Researcher: The target is a T9SS type A sorting domain-containing protein from Riemerella anatipestifer: MDDIVVTETTMSVSNINAKKINLVKNTVVDTQLLFGADADIKIYNVNGQLVKSAKVNNGEALNLSSLPKGVYIVSGEVNGEKVSQKIIKK

The starting binder is a nanobody, numbered sequentially along its chain: QVQLQESGGGLVQAGDSLRLSCAASGRTSSLKNVGWFRQAPGKEREFVAGIIWNIDFTHYADFVKGRFTISRDNVKNTVYLQMNSLKPEDTAVYYCAATDDPGIVRSVSGYDYWGQGTQVTVSS

Backbone model:
Amino acid sequence: MDDIVVTETTMSVSNINAKKINLVKNTVVDTQLLFGADADIKIYNVNGQLVKSAKVNNGEALNLSSLPKGVYIVSGEVNGEKVSQKIIKK
Amino acid sequence: QVQLQESGGGLVQAGDSLRLSCAASGRTSSLKNVGWFRQAPGKEREFVAGIIWNIDFTHYADFVKGRFTISRDNVKNTVYLQMNSLKPEDTAVYYCAATDDPGIVRSVSGYDYWGQGTQVTVSS
């Protein structure tokens, strides 16, 4: 279920999900993080420590079974745009 | 091409609160990360708090211990540092800084744009 997005800009906001640049397909992760784009990615824990770095392709999965349960930030670049997504590792 | 201006510093008593502001202007659409740093006399500049703008994710140095809160106002292109329960050891010049790196950034060298700083002095 996508987030409800409210913008302060002048653009008309429909009540459907606003288009985001999504690096990952699943933001709740049991063992596999699925990518929806080609990217060089970095994954950080909440303390700012880099815990994983990889070059991934669209459709590729990255095994996160070794990571402790918690919140992580995944960053990368998609079509020239620098992006971040929050994920929850179970 | 991004200018940062801090405000809100001053002289206060221990236990008081202050809210610092960091107004951003210029090409602010490229900003991904804003952080607050501080520098006490004779010490190195140290990370205080940071916010990843588009996902509204906040993170703090351990010494903050829940006393400070970073937040943003997207309409004003302004970042705030609410500082509560101030102690004399919080006396420092406070700097805001910004970068287009979308990760978690806590190092001085990781930030590209810097404000001039605002003095906070906490008397006992």
């Amino acid at each position: 279920m996508d987030d409800i997005v409210v913008t302060e800009t002048t653009m008309s906001v429909s009540n459907i999900n606003a288009k985001k640049i999504n690096l990952v397909k699943n933001t709740v992760v049991d063992t596999q993080l699925l990518f929806g784009a080609d990217a060089d990615i970095k994954i950080y824990n909440v303390n700012g420590q880099l815990v994983k770095s990889a070059k991934v392709n669209n459709g590729e999965a990255l095994n996160l079974s070794s990571l402790p349960k918690g919140v992580y930030i995944v960053s990368g670049e998609v079509n020239g745009e620098k992006v971040s997504q929050k994920i929850i590792k179970k | 091409q991004v200018q940062l201006q801090e405000s809100g510093g001053g002289l206060v008593q221990a236990g008081d609160s202050l809210r610092l502001s960091c107004a951003a202007s210029g090409r602010t659409s490229s900003l991904k990360n804003v952080g607050w740093f501080r520098q006490a006399p004779g010490k190195e500049r140290e990370f205080v708090a940071g916010i990843i703008w588009n996902i509204d994710f906040t993170h703090y140095a351990d010494f903050v211990k829940g006393r400070f809160t970073i937040s943003r106002d997207n309409v004003k292109n302004t970042v705030y540092l609410q500082m509560n329960s101030l102690k004399p050891e919080d006396t420092a010049v406070y700097y805001c800084a910004a970068t287009d790196d979308p990760g978690i950034v806590r190092s001085v060298s990781g930030y590209d744009y810097w404000g001039q700083g605002t003095q906070v002095t906490v008397s006992s």

How does it sit?

Modeller: Its loops cover target strands and an adjoining loop. From CDR3, Pro102 and Ile104 lie on the strands, Asp100 pairs with target Lys82, and Arg106 reaches the loop. CDR2 adds hydrophobic packing, and Lys32 in CDR1 pairs with target Glu81. All structures and binding effects here are computed predictions, not measurements.

Researcher: If P102L goes into the binder, is the complex more or less stable?

Modeller: Far less stable, by prediction. Pro102 nestles against target Ser75, Lys82 and Val83, with a backbone hydrogen bond to Ser84. The mutant has no reliable pose, perhaps because leucine is too bulky here.

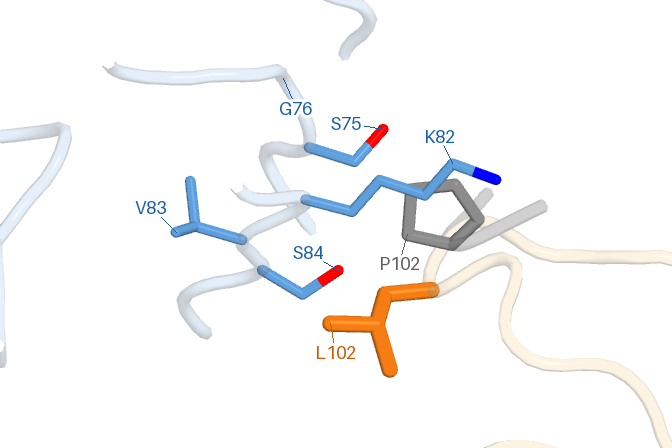
P102L beside target Ser75, Gly76, Lys82, Val83 and Ser84, with the old side chain gray, the new one orange and target residues blue. These views use one predicted model apiece and draw its polar contacts as dashes; the text follows the consensus of the predictions, so the two can differ.

Researcher: Does G103K cost us any binding?

Modeller: Yes, a large loss is predicted. Gly103 in CDR3 just grazes target Tyr44, Ser75 and Ser84. With lysine the binder cannot be placed confidently; there may be no room for a long side chain.

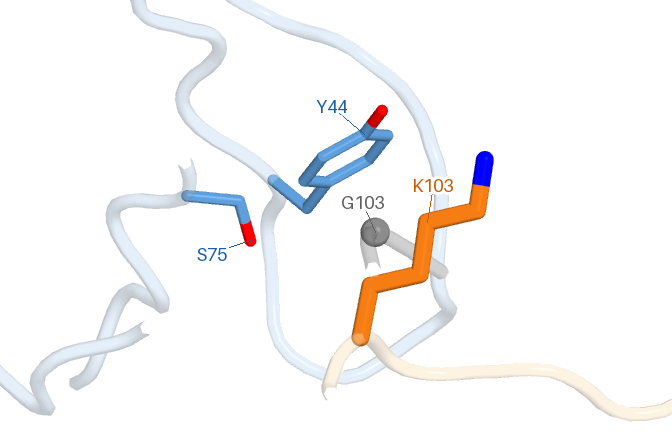
G103K with target Tyr44 and Ser75.

Researcher: Can I order K32Y with F57E without worrying about binding?

Modeller: No, binding is expected to drop. Tyrosine cannot keep Lys32's salt bridge to target Glu81, and glutamate puts charge where Phe57 of CDR2 covers target Val46 and Ile73. The pose is uncertain, and either change could be responsible.

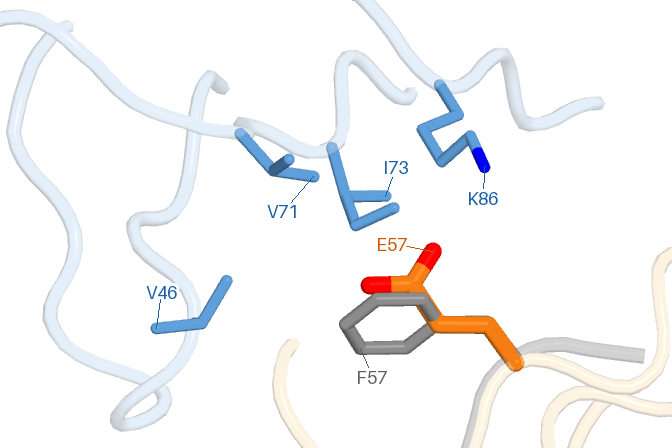
F57E overlaid on the parent pose, with target Val46, Val71, Ile73 and Lys86.

Researcher: What is the effect of P102G with R106K?

Modeller: Negative, as modelled. Arg106 hydrogen-bonds to the backbone of target Val46 and rests against Asn47. No clear pose emerges, but lysine may replace that bonding poorly, or glycine may loosen CDR3 by removing proline's ring.

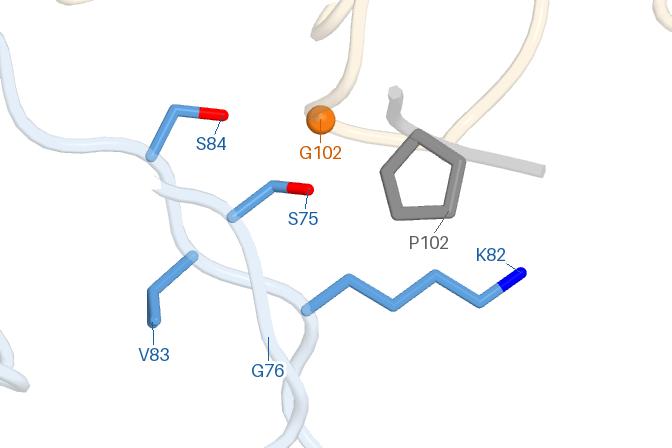
P102G with target Ser75, Gly76, Lys82, Val83 and Ser84.

Researcher: Would D100I with R106E make the complex more or less stable?

Modeller: Much less stable, the prediction says, with no dependable pose. Isoleucine cannot form Asp100's salt bridge to target Lys82, and glutamate cannot donate Arg106's hydrogen bond. Their effects cannot be separated.

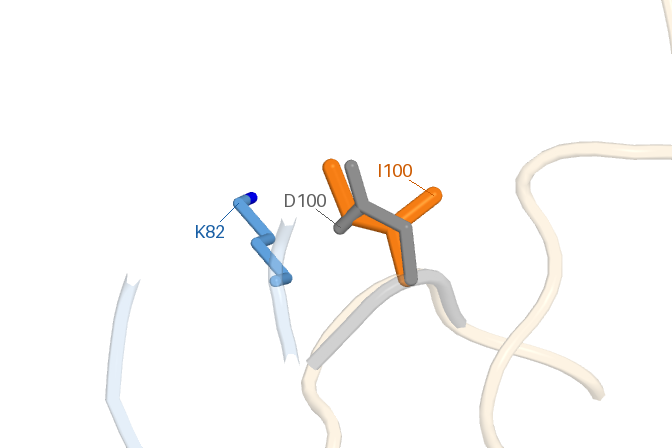
D100I overlaid on the parent pose, with target Lys82.

Researcher: Is there a binding cost to K32E alone?

Modeller: Yes, predicted binding falls. Lys32 pairs with target Glu81 and leans on Lys82. The new arrangement is unresolved, though a glutamate would plausibly repel Glu81.

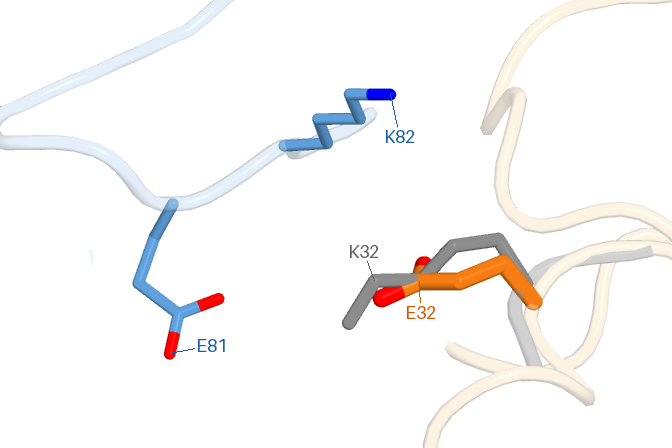
K32E overlaid on the parent pose, with target Glu81 and Lys82.

Researcher: Could I order K32H with I55Y and keep binding?

Modeller: No, expect a steep drop. Mostly neutral histidine is a weak partner for target Glu81, and tyrosine may crowd the spot where Ile55 of CDR2 meets target Ser84. Without a trustworthy pose, both remain guesses.

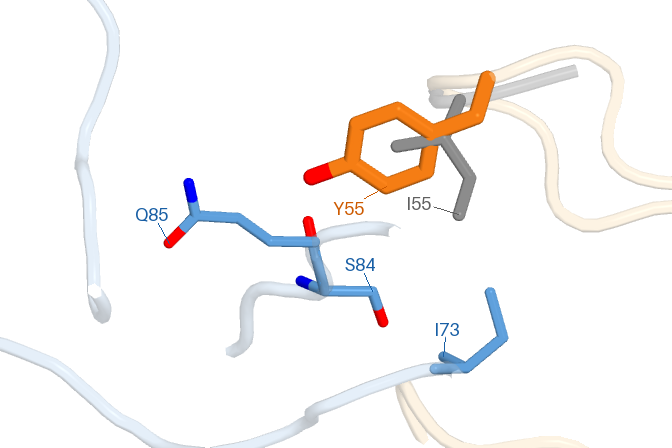
I55Y overlaid on the parent pose, with target Ile73, Ser84 and Gln85.

Researcher: What do I104V and Y111F together do to binding?

Modeller: Positive, by prediction, so both enter the parent sequence. Val104 keeps isoleucine's packing against target Tyr44, Gly48 and Ile73 but gives up Val46, while binder Arg106 gains a hydrogen bond to the backbone of target Asn47. Position 111 in CDR3 has no lasting contact either way. The smaller valine may let the loop settle, but neither change is tested alone.

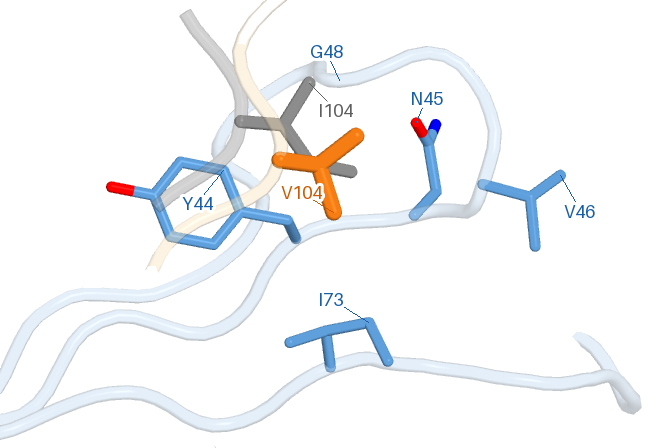
I104V with target Tyr44, Asn45, Val46, Gly48 and Ile73.

Researcher: With G103S and R106F, is the complex more or less stable?

Modeller: Far less stable, as computed, and the placement is uncertain. Phenylalanine cannot reproduce Arg106's hydrogen bonds to the target backbone at Val46 and Asn47. Serine may also crowd Gly103's close approach to the strands.

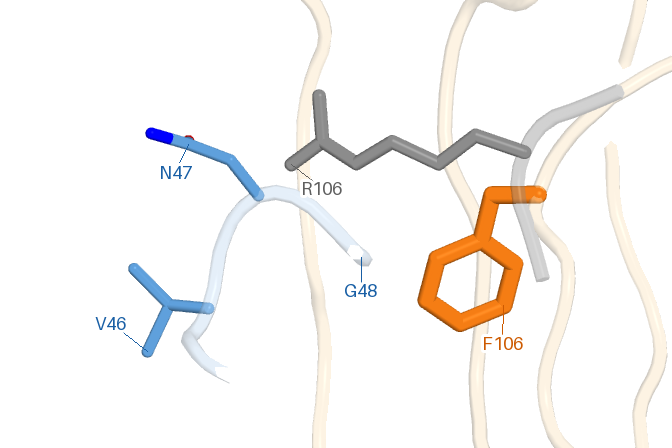
R106F overlaid on the parent pose, with target Val46, Asn47 and Gly48.

Researcher: Do I52L and G103A together cost us anything?

Modeller: Yes, a great deal of predicted binding. Ile52 in CDR2 rests on target Ile73, and leucine branches differently, while alanine adds a methyl where Gly103 skims the target. Either could spoil a close fit, though there is no firm pose to show it.

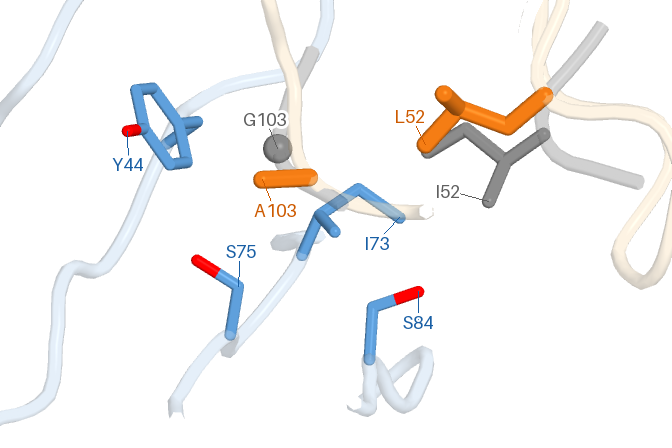
I52L and G103A with target Tyr44, Ile73, Ser75 and Ser84.

Researcher: Can I order I55V with P102S without risking binding?

Modeller: No, modelled binding drops. Val55 keeps target Ser84 and adds Ile73, Gln85 and a backbone hydrogen bond to Lys86. Ser102 trades packing on target Ser75 for hydrogen bonds to the Gly76 and Val83 backbones, and binder Phe57 picks up target Gly48. However, binder Ile52 and Val104 lose target Ile73, and Asp100 stops packing against target Lys82. That lost packing may outweigh the new bonds.

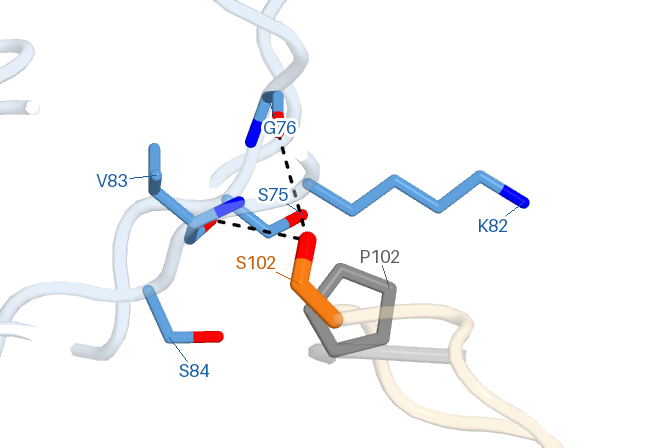
P102S with target Ser75, Gly76, Lys82, Val83 and Ser84.

Researcher: Briefly, what is the effect of F57L?

Modeller: Strongly negative, in the prediction. Phe57 covers target Val46 and Ile73, and leucine yields no convincing pose. Hydrophobicity alone seems insufficient; the broad, flat ring probably matters.

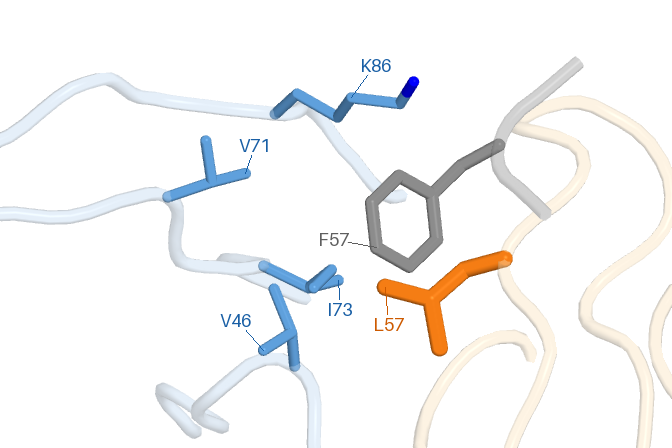
F57L with target Val46, Val71, Ile73 and Lys86.

Researcher: Would D100Y with D101G leave the complex more or less stable?

Modeller: Much less stable, as modelled, with no settled placement. Tyrosine removes the charge facing target Lys82. Binder Asp101 only brushes target Tyr44, but glycine there could make CDR3 floppier, so either change may contribute.

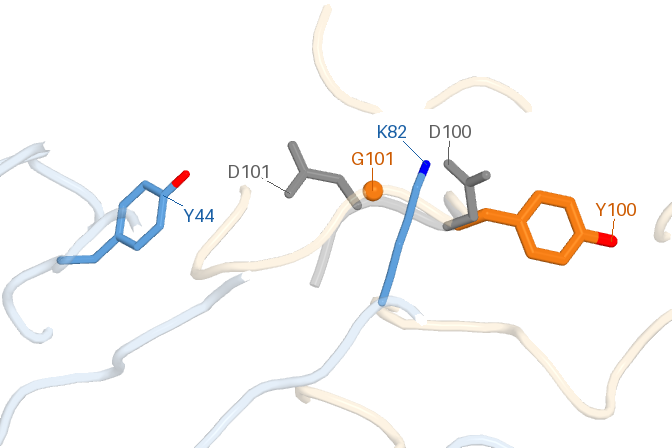
D100Y and D101G overlaid on the parent pose, with target Tyr44 and Lys82.

Researcher: Does L31V with G110A cost any binding?

Modeller: No, predicted binding improves, and both join the parent sequence. Neither position 31 in CDR1 nor 110 in CDR3 holds a steady target contact, before or after. The pose shifts, but the contacts do not explain the gain.

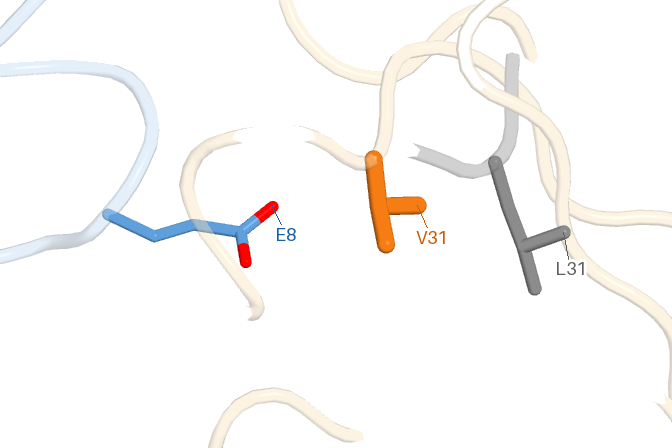
L31V with target Glu8.

Researcher: Can I order I52K without worrying about binding?

Modeller: No, a sharp fall is expected. Ile52 makes a hydrophobic contact with target Ile73, where burying a charge is probably costly. The mutant cannot be positioned reliably.

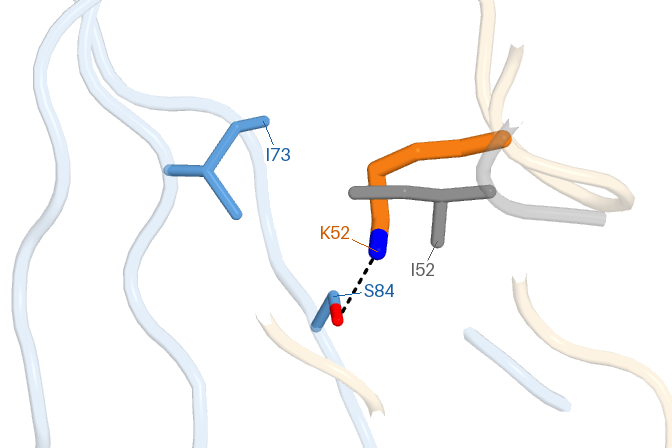
I52K with target Ile73 and Ser84.

Researcher: In short, what is the effect of N54S with D100K?

Modeller: Very negative, as computed, and the pose is unclear. Asn54 in CDR2 has no persistent contact, whereas Asp100 pairs with target Lys82. Repulsion between lysines is the likelier cause, though it is not isolated.

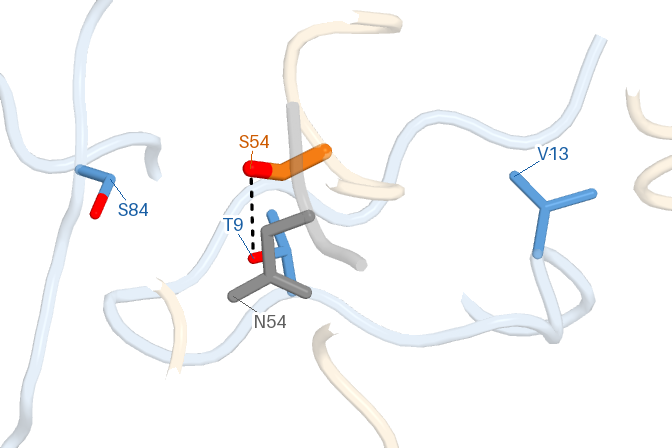
N54S with target Thr9, Val13 and Ser84.

Researcher: If V108P goes in, is the complex more or less stable?

Modeller: About equally stable, by prediction, so the parent sequence keeps valine. Neither residue at this CDR3 position engages the target steadily.

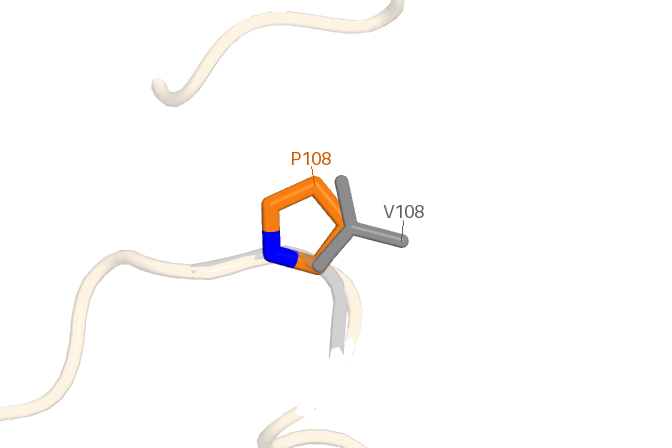
V108P with the parent binder overlaid on the new pose and no target residue near enough to draw.

Researcher: Does V105P cost us anything in binding?

Modeller: No, it gains predicted binding and enters the parent sequence. Neither valine nor proline here keeps a target contact, and binder Pro102 loses its packing against target Val83, so contacts do not account for it. Proline may stiffen CDR3 between Val104 and Arg106.

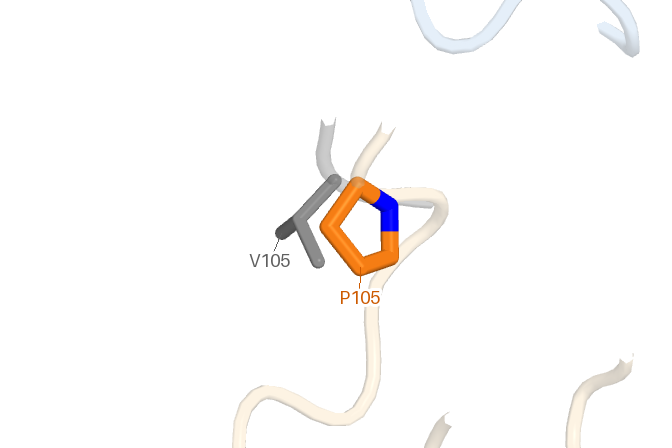
V105P with no target residue near enough to draw.

Researcher: Which design is best overall?

Modeller: The one carrying L31V, I104V, V105P, G110A and Y111F: QVQLQESGGGLVQAGDSLRLSCAASGRTSSVKNVGWFRQAPGKEREFVAGIIWNIDFTHYADFVKGRFTISRDNVKNTVYLQMNSLKPEDTAVYYCAATDDPGVPRSVSAFDYWGQGTQVTVSS

Its predicted binding is far better than the starting design's, with moderate confidence in the interface.

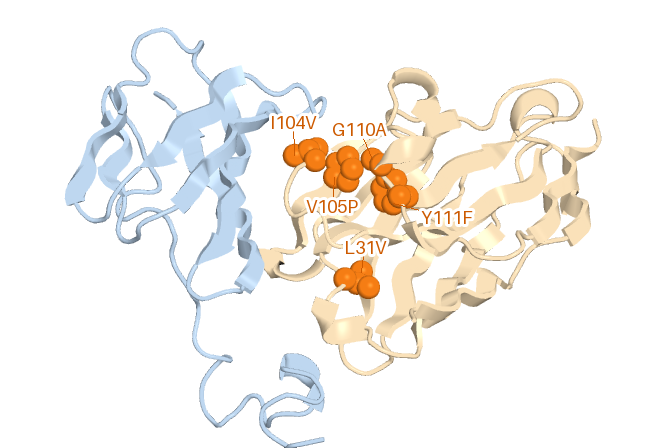
The final complex, with the target pale blue, the binder pale orange and side chains that differ from the start as orange spheres.

Researcher: What does this target want from a binder?

Modeller: The predictions favor closely fitted hydrophobic side chains around target Ile73: binder Ile52, Val104 and an aromatic Phe57, which ends up also covering target Val46, Val71 and Lys86. They favor Ile55 against target Ser84, an acidic Asp100 facing target Lys82, Pro102 and Gly103 lying close to the strands, and Arg106 donating a hydrogen bond to the target loop's backbone. Lysine remains preferred at binder position 32, packing against target Lys82, although its salt bridge is absent from the final model.

They disfavor charge in the hydrophobic patch, reversed charges, replacing Pro102 and adding a side chain at 103, though some of that evidence comes from paired changes. The predicted gains come from keeping the main contacts while making conservative or stiffening changes in the loops, mostly at positions with no steady target contact.